# Mutating a minibinder against an ABC transporter ATP-binding protein

The surface this binder covers combines a helix bearing aromatic and leucine side chains, neighbouring strands, and loops with both polar and nonpolar residues. It belongs to the ATP-binding protein of an ABC transporter from Metamycoplasmataceae, and the sequence may represent just one domain.

Target: MNKKIAQIIDFSKSYAKNDYAVKNINFDIYAGKFHAFIGSNGAGKTTTIKALVNAYEKWEGKILINNIENHYAQAKYKLGYMPENPIFPSNFTSYDYLYSFALLSGQKKDQAQENIKTLSDNLKIEELLYKKPHNFSSGQKKKILLAQSLINNPDLLVMDEPAANLDPNAREELFSVLNSLKDKGKTIFISTHELHEISRFVDFVTIIDKGTLIYTGEFKQDSKCDLNQFYFLKIKEFYDKKI

Starting binder, 94 residues: MSKFIEEVAEFIVNLVRYRDGAVSTAELKKWLKQLKKYFKRNPKLSFDDDDDDDDDDDYKRERKEDIMEEAVEFLQDKLDKNKDGKLSRRDLRH

Modelled complex:
């Protein structure tokens, strides 16, 4: 009954001859659900996310978004991407930054202005719009990145470590906003190390380790198992089976 | 190339790599033209210092517009010379 909004099929990526960062990754992303993409640093999360948003020129396998291969622009029309490490030109205001993305998505001047106004109100960033994000705190920068990921009104949000370097209150605020977006029908696909804090929101989990898929499937937090416990259990089960 | 042009070029390269992987030269030129037009019409929302100096607004706006126009022309020239239809960080150097 769950509709697939994206499919990662036999995905592999190497940066050097025979040195695979990820190999033979297969999983699905389901519409309207909250997906956690979990693994240690260097496990292949960012590599997989960048391939999903088609940020690489060369990789193996197939990635579909809305049943369209992701090298076609039509596949990404309703995709929002929040990278881990953004580039804010030092003289751009937040408004300049957001407007640039709105225009690149094909929005006309009036549409871009209205969308920025709406996002600014919804995310409570009006006071940041005419300041330069190059100088912002990590929390303020993340708010501008979240606004950027939403500027084209996406159906699928792909986020790489959106909670990194945030204090606990800022992380809770971020995750609450993401859950609210899911409740409105958006699909959330997020990599994070904050497993305890997202556990109650997560519908599906995908785990990778050392470039290998460990688990992909449904998750429901209960009194016996939160997401952090689930993660370590699946890692242990996988490596116990390999021996 | 000025520090600003390098920052804008790096921003564009990351945009291209992240969003479509193959933004056509024509689409990127259209986008650069729209950005140039935006910065001509909205100097208060552009690259000015946060310190407000109302006495020189027209002068600062004209200078900023000249710098942005130079950046756009530089990038458009690199796009016109790019035979593979893609813009990379290497293409923006020499």
């Amino acid at each position: 009954m769950n509709k697939k909004i994206a499919q990662i099929i036999d995905f592999s990526k190497s940066y050097a001859k025979n040195d695979y960062a990820v190999k033979n990754i297969n999983f699905d992303i389901y519409a309207g659900k909250f997906h956690a993409f979990i693994g240690s640093n260097g496990a292949g999360k960012t590599t997989t996310i960048k391939a999903l948003v088609n940020a690489y020129e060369k990789w193996e396998g197939k990635i579909l978004i809305n049943n369209i291969e992701n090298h076609y622009a039509q596949a990404k029309y309703k995709l929002g991407y929040m990278p881990e490490n953004p580039i804010f030109p030092s003289n751009f205001t937040s408004y300049d930054y957001l407007y640039s993305f709105a225009l690149l998505s094909g929005q006309k001047k009036d549409q871009a202005q209205e969308n920025i106004k709406t996002l600014s109100d919804n995310l409570k960033i009006e006071e940041l719009l005419y300041k330069k994000p190059h100088n912002f705190s990590s929390g303020q920068k993340k708010k501008i990145l979240l606004a950027q990921s939403l500027i084209n009104n996406p159906d699928l949000l792909v986020m790489d470590e959106p909670a990194a370097n945030l204090d606990p209150n800022a992380r809770e605020e971020l995750f609450s906003v993401l859950n609210s977006l899911k409740d409105k029908g958006k699909t959330i696909f997020i990599s994070t190390h904050e497993l305890h804090e997202i556990s109650r929101f997560v519908d599906f989990v995908t785990i990778i380790d050392k470039g290998t898929l460990i688990y992909t499937g449904e998750f429901k937090q209960d009194s016996k198992c939160d997401l952090n416990q689930f993660y370590f259990l699946k890692i242990k089960e996988f490596y116990d089976k390999k021996i | 190339m000025s520090k600003f042009i390098e920052e804008v070029a790096e921003f564009i390269v990351n945009l291209v790599r992240y969003r479509d992987g193959a933004v056509s030269t024509a689409e990127l030129k259209k986008w650069l033209k729209q950005l140039k037009k935006y910065f001509k019409r909205n100097p208060k929302l552009s690259f000015d210092d946060d310190d407000d100096d109302d006495d020189d607004d027209d002068y600062k706006r004209e200078r900023k517009e000249d710098i942005m126009e130079e950046a756009v022309e530089f990038l458009q020239d690199k796009l016109d010379k790019n035979k593979d239809g893609k813009l990379s960080r290497r293409d923006l150097r020499h």

All structures and outcomes here come from computed predictions, not measurements. Each design mutates the reference, the best binder so far, and is compared with it.

## 1. Asp20Gly + Trp31Asp + Phe47Leu

These mutations fall in the binder's first helix, second helix and a loop, respectively. The starting binder cannot be placed reliably on the target, so its contacts are unknown.

In silico, the design is about level with the start. Its placement is equally uncertain, and the mutations are dropped.

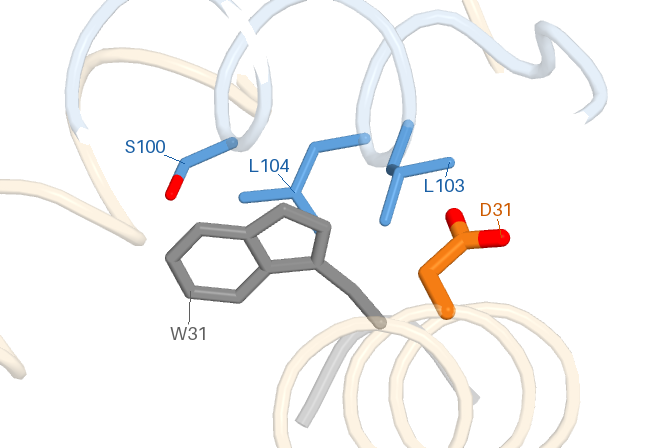
Binder Trp31Asp with target Ser100, Leu103 and Leu104; close-ups show old side chains in gray, new ones in orange and target residues in blue. In every panel, a dashed line is a polar contact in that particular model; some don't hold up in repeat predictions, and the text doesn't count them.

## 2. Ser24Thr + Ser88Thr + Arg89His

Three binder loop residues change, again with no dependable earlier contacts to consult.

This design outperforms the reference in silico and replaces it. A pose emerges in which Thr88 grazes target Glu57, while Thr24 and His89 make no lasting contact. So little contact does not explain the gain.

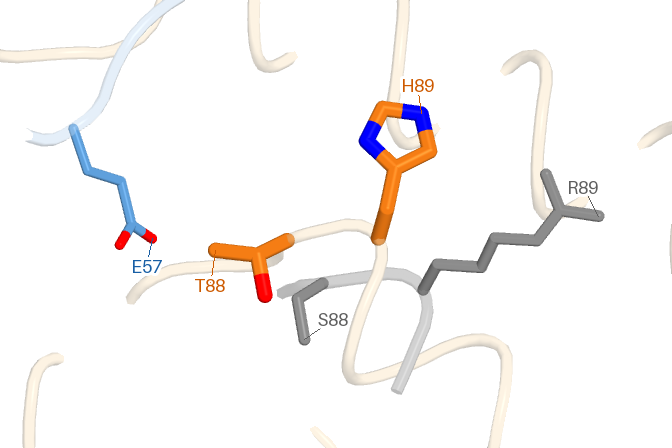
Binder Ser88Thr + Arg89His with target Glu57.

## 3. Asp20Tyr + Asp51Pro

Asp20, in the first helix, hydrogen-bonds through its backbone to target Asn54 and Lys76. Asp51 is a loop residue without a regular partner.

The pair outperforms the reference by a wide margin in silico and is carried forward. Tyr20 keeps the Lys76 bond, and Pro51 stays off the target. The binder shifts: its Phe4 now meets target Phe92 and Asp96, and its Glu7 bonds to the backbone of target Asn91, while contacts with target Ile87, Ala73 and Leu103 are lost. This reseating may explain the gain, though neither mutation is tested alone.

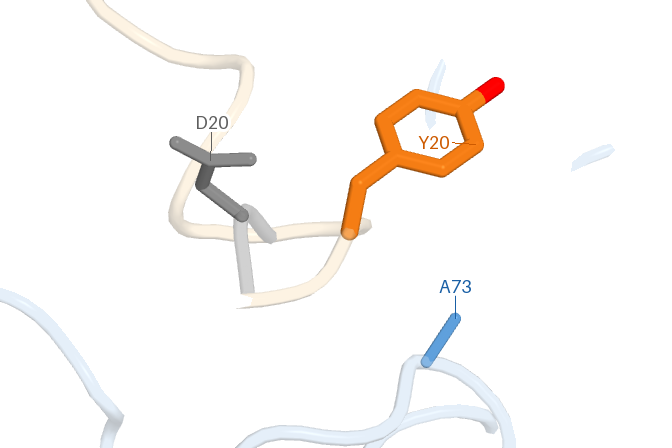
Binder Asp20Tyr with target Ala73.

## 4. Tyr18Phe + Lys33Arg + Leu79Tyr

Tyr18, in the first helix, rests against target Tyr81 and Phe101. Binder Lys33 and Leu79, in the second and third helices, have no consistent contacts.

In silico the design outperforms the reference, and all three mutations are kept. Phe18 lies against target Val53, Leu79 and Tyr81, a largely nonpolar patch that plausibly suits a ring without a hydroxyl. Arg33 and Tyr79 remain uninvolved. Binder Arg17 also reaches target Glu57, and Tyr20 forms a backbone-to-backbone hydrogen bond with target Ala73.

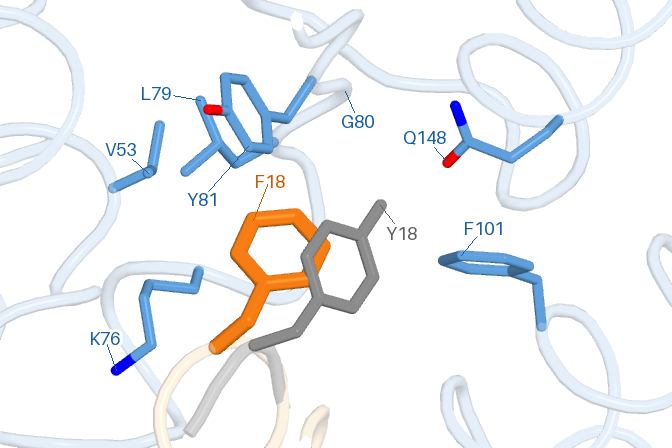
Binder Tyr18Phe with target residues including Val53, Leu79, Tyr81 and Phe101.

## 5. Val8Ile + Arg19Phe + Trp31Asn

In the first helix, Val8 contacts target Phe92, while Arg19 touches target Leu104 and hydrogen-bonds to the backbone of target Leu79. Trp31 has no stable contact.

The combination underperforms badly in silico. Ile8 still meets Phe92, Phe19 lies on target Phe101, Leu104 and Ser105, and Asn31 engages target Leu103 and Leu104. However, the pose shifts, separating binder Phe4 from target Phe92 and Asp96. The new contacts apparently do not compensate.

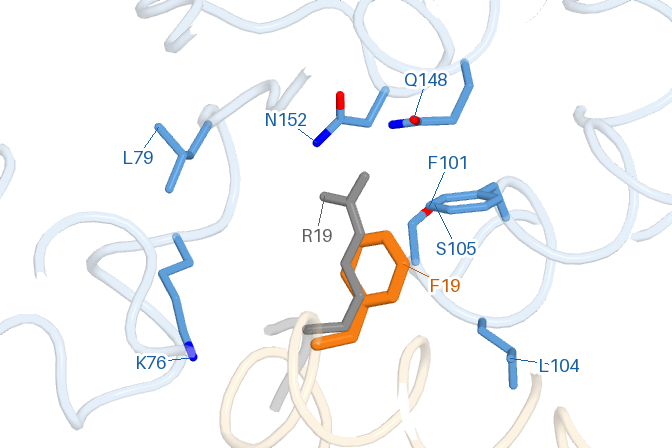
Binder Arg19Phe with target residues including Leu79, Phe101, Leu104 and Ser105.

## 6. Glu7Ala + Ile12Val + Leu15Val

All three sit in the first helix. Glu7 hydrogen-bonds to target Ser90 and Asn91 and lies against Pro89 and Phe92. Ile12 and Leu15 touch target Leu104, with Leu15 also reaching Phe101.

Here the design underperforms by a large margin in silico. Ala7 retains only Phe92, Val12 scarcely reaches Leu104, and Val15 keeps both partners. Lost hydrogen bonds and looser packing are likely causes.

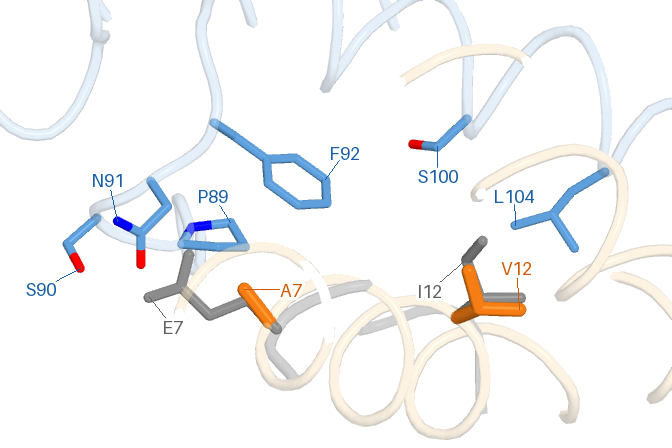
Binder Glu7Ala + Ile12Val with target Pro89, Ser90, Asn91, Phe92, Ser100 and Leu104.

## 7. Arg19Phe + Glu27Gln + Arg90Asp

Arg19 contacts target Leu79 and Leu104. Glu27, in the second helix, and loop residue Arg90 lack regular partners.

The design roughly matches the reference in silico and is not adopted. Phe19 again covers target Phe101, Leu104 and Ser105, perhaps offsetting the lost hydrogen bond; the other two stay clear. This suggests that design 5 suffers mainly from Val8Ile, Trp31Asn or both.

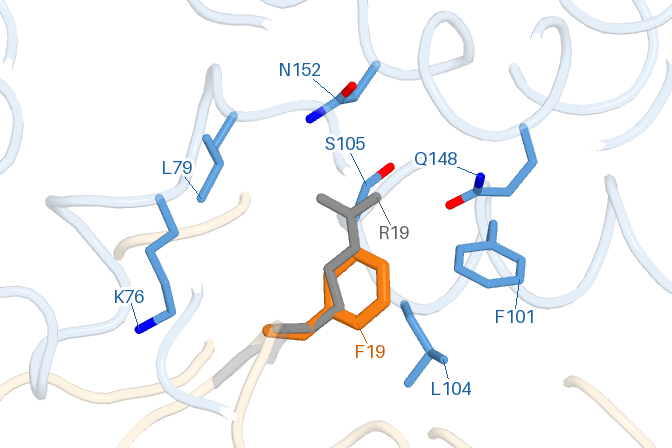
Binder Arg19Phe beside target residues including Lys76, Leu79, Phe101 and Leu104.

## 8. Gln34Ile + Arg41Gln

Both residues belong to the second helix, and neither holds on to the target.

In silico, this pair underperforms severely. The replacements make no lasting contact either, so the cause is unclear. Elsewhere, binder Arg19 and Glu69 gain contacts, while Arg17 and Tyr20 lose backbone bonds to target Asn54 and Ala73, hinting at an indirect effect.

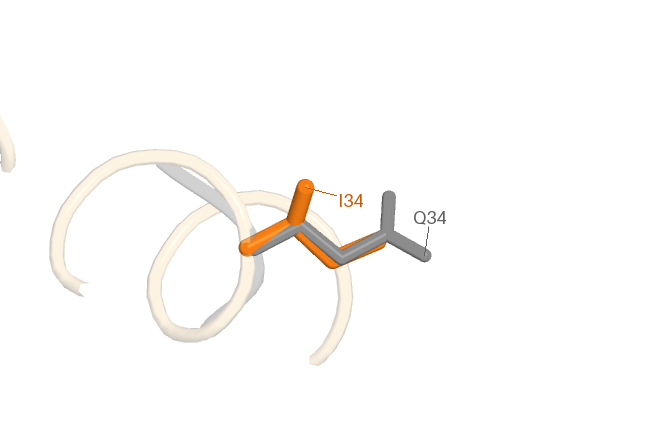
Binder Gln34Ile, with no target residue near enough to draw.

## 9. Leu15Trp + Phe18Met + Met68Thr

Leu15 touches target Phe101 and Leu104, and Phe18 occupies the target's Val53 patch. Met68, in the third helix, spans target Asp96, Tyr99 and Ser100.

The design greatly underperforms in silico, with no trustworthy pose remaining. Tryptophan may crowd its site, methionine lacks the flat ring, and threonine has less reach; any could contribute.

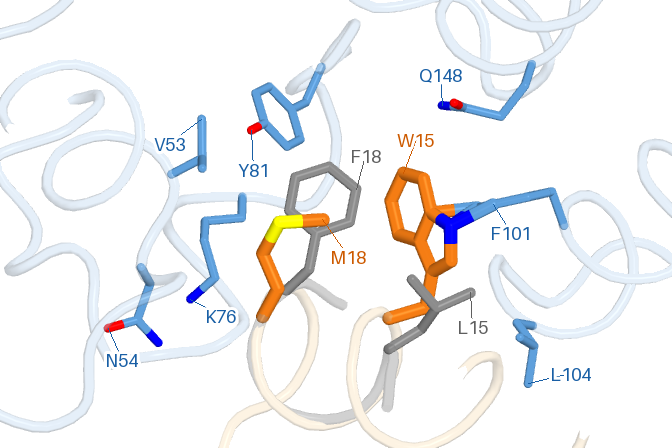
Binder Phe18Met + Leu15Trp with target residues including Val53, Tyr81, Phe101 and Leu104.

## 10. Val8Phe + Asp56Asn + Arg93Tyr

Val8 meets target Phe92. In the binder's loops, Asp56 touches target Tyr130 and Arg93 has no regular partner.

These mutations underperform heavily in silico. Phe8 keeps Phe92, Asn56 loses its contact, and Tyr93 bonds to the backbone of target Ala55 and Tyr56. The binder shifts, costing Phe4 and Glu7 some contacts. As in design 5, extra bulk at position 8 may displace the first helix.

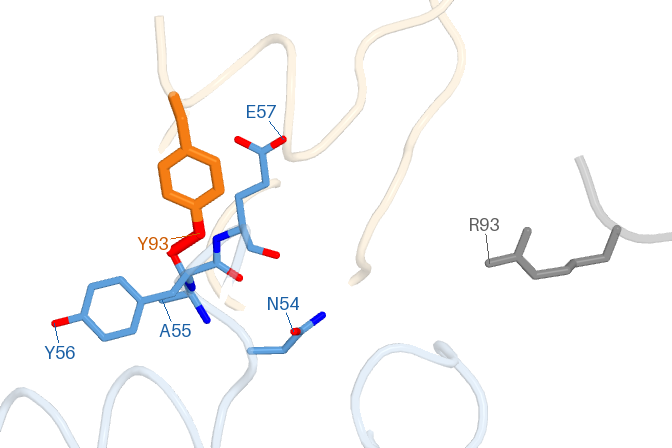
Binder Arg93Tyr with target Asn54, Ala55, Tyr56 and Glu57, the old binder overlaid on the new pose.

## 11. Ile12Val + Asp55Tyr

Ile12 leans on target Leu104, and loop residue Asp55 on target Thr93.

In silico the design underperforms sharply and cannot be placed reliably. Ile12Val also appears in design 6, so the shorter side chain is suspect, but the bulky Tyr55 could be responsible too.

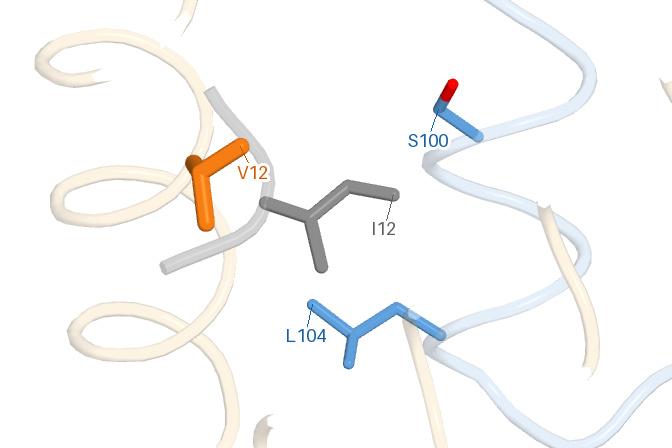
Binder Ile12Val with target Ser100 and Leu104.

## 12. Glu7Arg + Phe18Tyr

Glu7 hydrogen-bonds to target Ser90 and Asn91, while Phe18 contacts target Val53, Leu79 and Tyr81.

The pair strongly underperforms in silico, leaving the pose unresolved. Earlier references dock with Tyr18, so Arg7 is the likelier cause: arginine cannot accept hydrogen bonds as a carboxylate does.

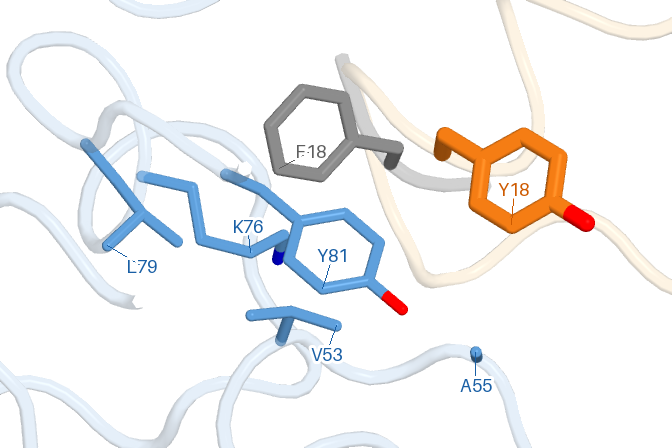
Binder Phe18Tyr with target Val53, Ala55, Lys76, Leu79 and Tyr81.

## 13. Phe11Tyr + Lys64Tyr + Val72Ile

Phe11, in the first helix, nestles among target Pro89, Phe92, Tyr97, Ser100 and Phe101. In the third helix, Lys64 forms a salt bridge with target Asp96, and Val72 touches target Leu103 and Leu104.

This design underperforms by far in silico, and no dependable pose survives. Plausible causes include a hydroxyl in a mostly nonpolar pocket, the removed positive charge, and crowding at position 72.

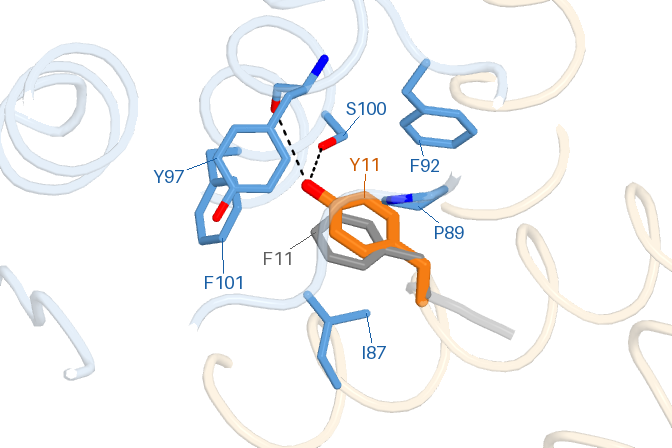
Binder Phe11Tyr with target Ile87, Pro89, Phe92, Tyr97, Ser100 and Phe101.

## 14. Arg61Lys + Lys64Ser

Along the third helix, Arg61 lies against target Tyr95 and Lys64 pairs with target Asp96.

The result underperforms substantially in silico, without a reliable placement. Both replacements of Lys64 remove its charge and accompany a lost pose, suggesting that the salt bridge matters, although neither is isolated.

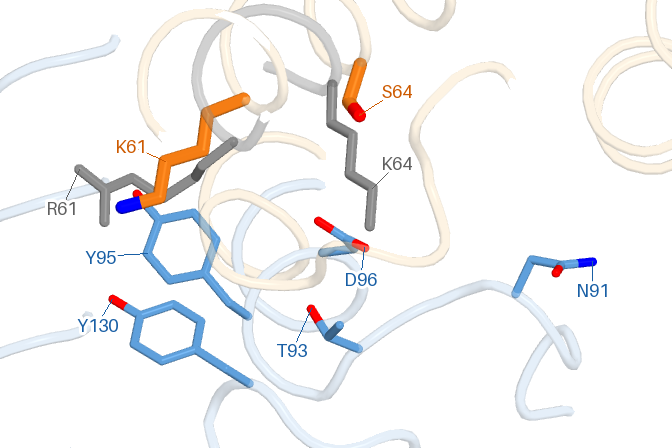
Binder Lys64Ser + Arg61Lys with target residues including Tyr95 and Asp96, the variant overlaid on the earlier pose.

## 15. Phe4Val + Phe11Trp + Arg93Gln

Phe4, in the first helix, covers target Asn91, Phe92 and Asp96. Phe11 fills its aromatic pocket, and Arg93 has no lasting contact.

In silico, the design underperforms considerably. Val4 only brushes target Ser90 and Asn91, Trp11 adds target Ile87 to its partners, and Gln93 stays free. The pose shifts and binder Glu7 loses its bonds to Asn91. A smaller residue at 4 and a larger ring at 11 may together unseat the helix.

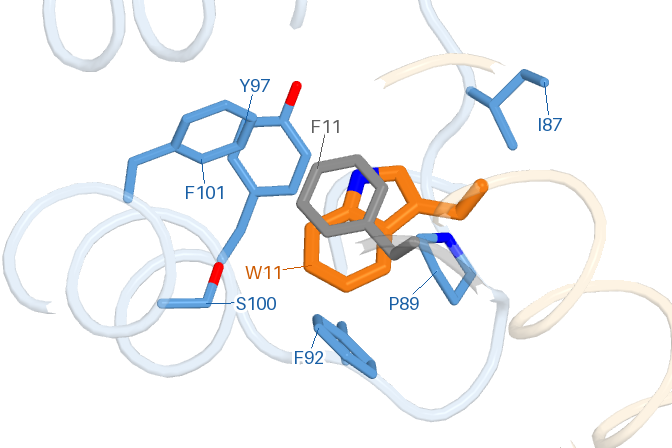
Binder Phe11Trp with target Ile87, Pro89, Phe92, Tyr97, Ser100 and Phe101.

## The overall best design

Design 4, which includes the mutations from designs 2 and 3, far outperforms the start in silico and has a confidently predicted interface.

Final binder: MSKFIEEVAEFIVNLVRFRYGAVTTAELKKWLRQLKKYFKRNPKLSFDDDPDDDDDDDYKRERKEDIMEEAVEFLQDKYDKNKDGKLTHRDLRH

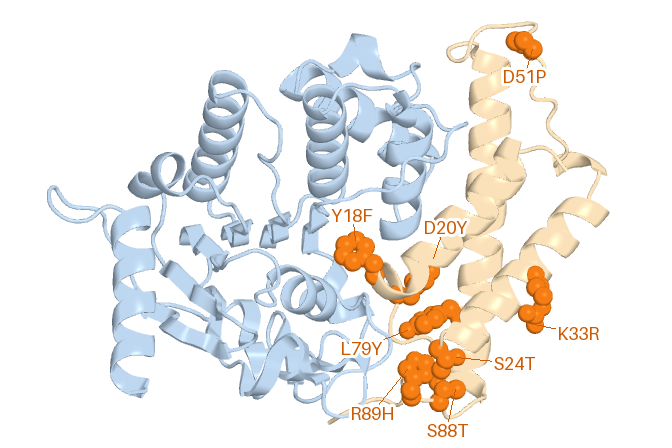
The final complex, with the target pale blue, the binder pale orange and side chains that differ from the start as orange spheres.

## What this target wants

The predictions favor a first helix with closely fitted nonpolar side chains: Phe4 and Val8 against target Phe92, Phe11 in the adjoining aromatic pocket, Ile12 and Leu15 on target Leu104, and Phe18 on the target's Val53 patch. Position 7 appears to need a hydrogen-bond acceptor such as glutamate for target Ser90 and Asn91. Tyrosine at 20 accompanies the large gain, while position 19 tolerates arginine or phenylalanine.

On the third helix, the predictions favor a positive Lys64 opposite target Asp96, with Met68 and Val72 packing along the target helix. The modelled rim also pairs binder Arg17 with target Glu57 and binder Asp66 with target Lys109.

The computed outcomes argue against enlarging positions 8 or 11, trimming 4 or 12, or removing the charges at 7 and 64. Even residues away from the interface, such as binder Gln34 and Arg41, may not be free to change. Because the mutations come in groups, each of these preferences remains an inference.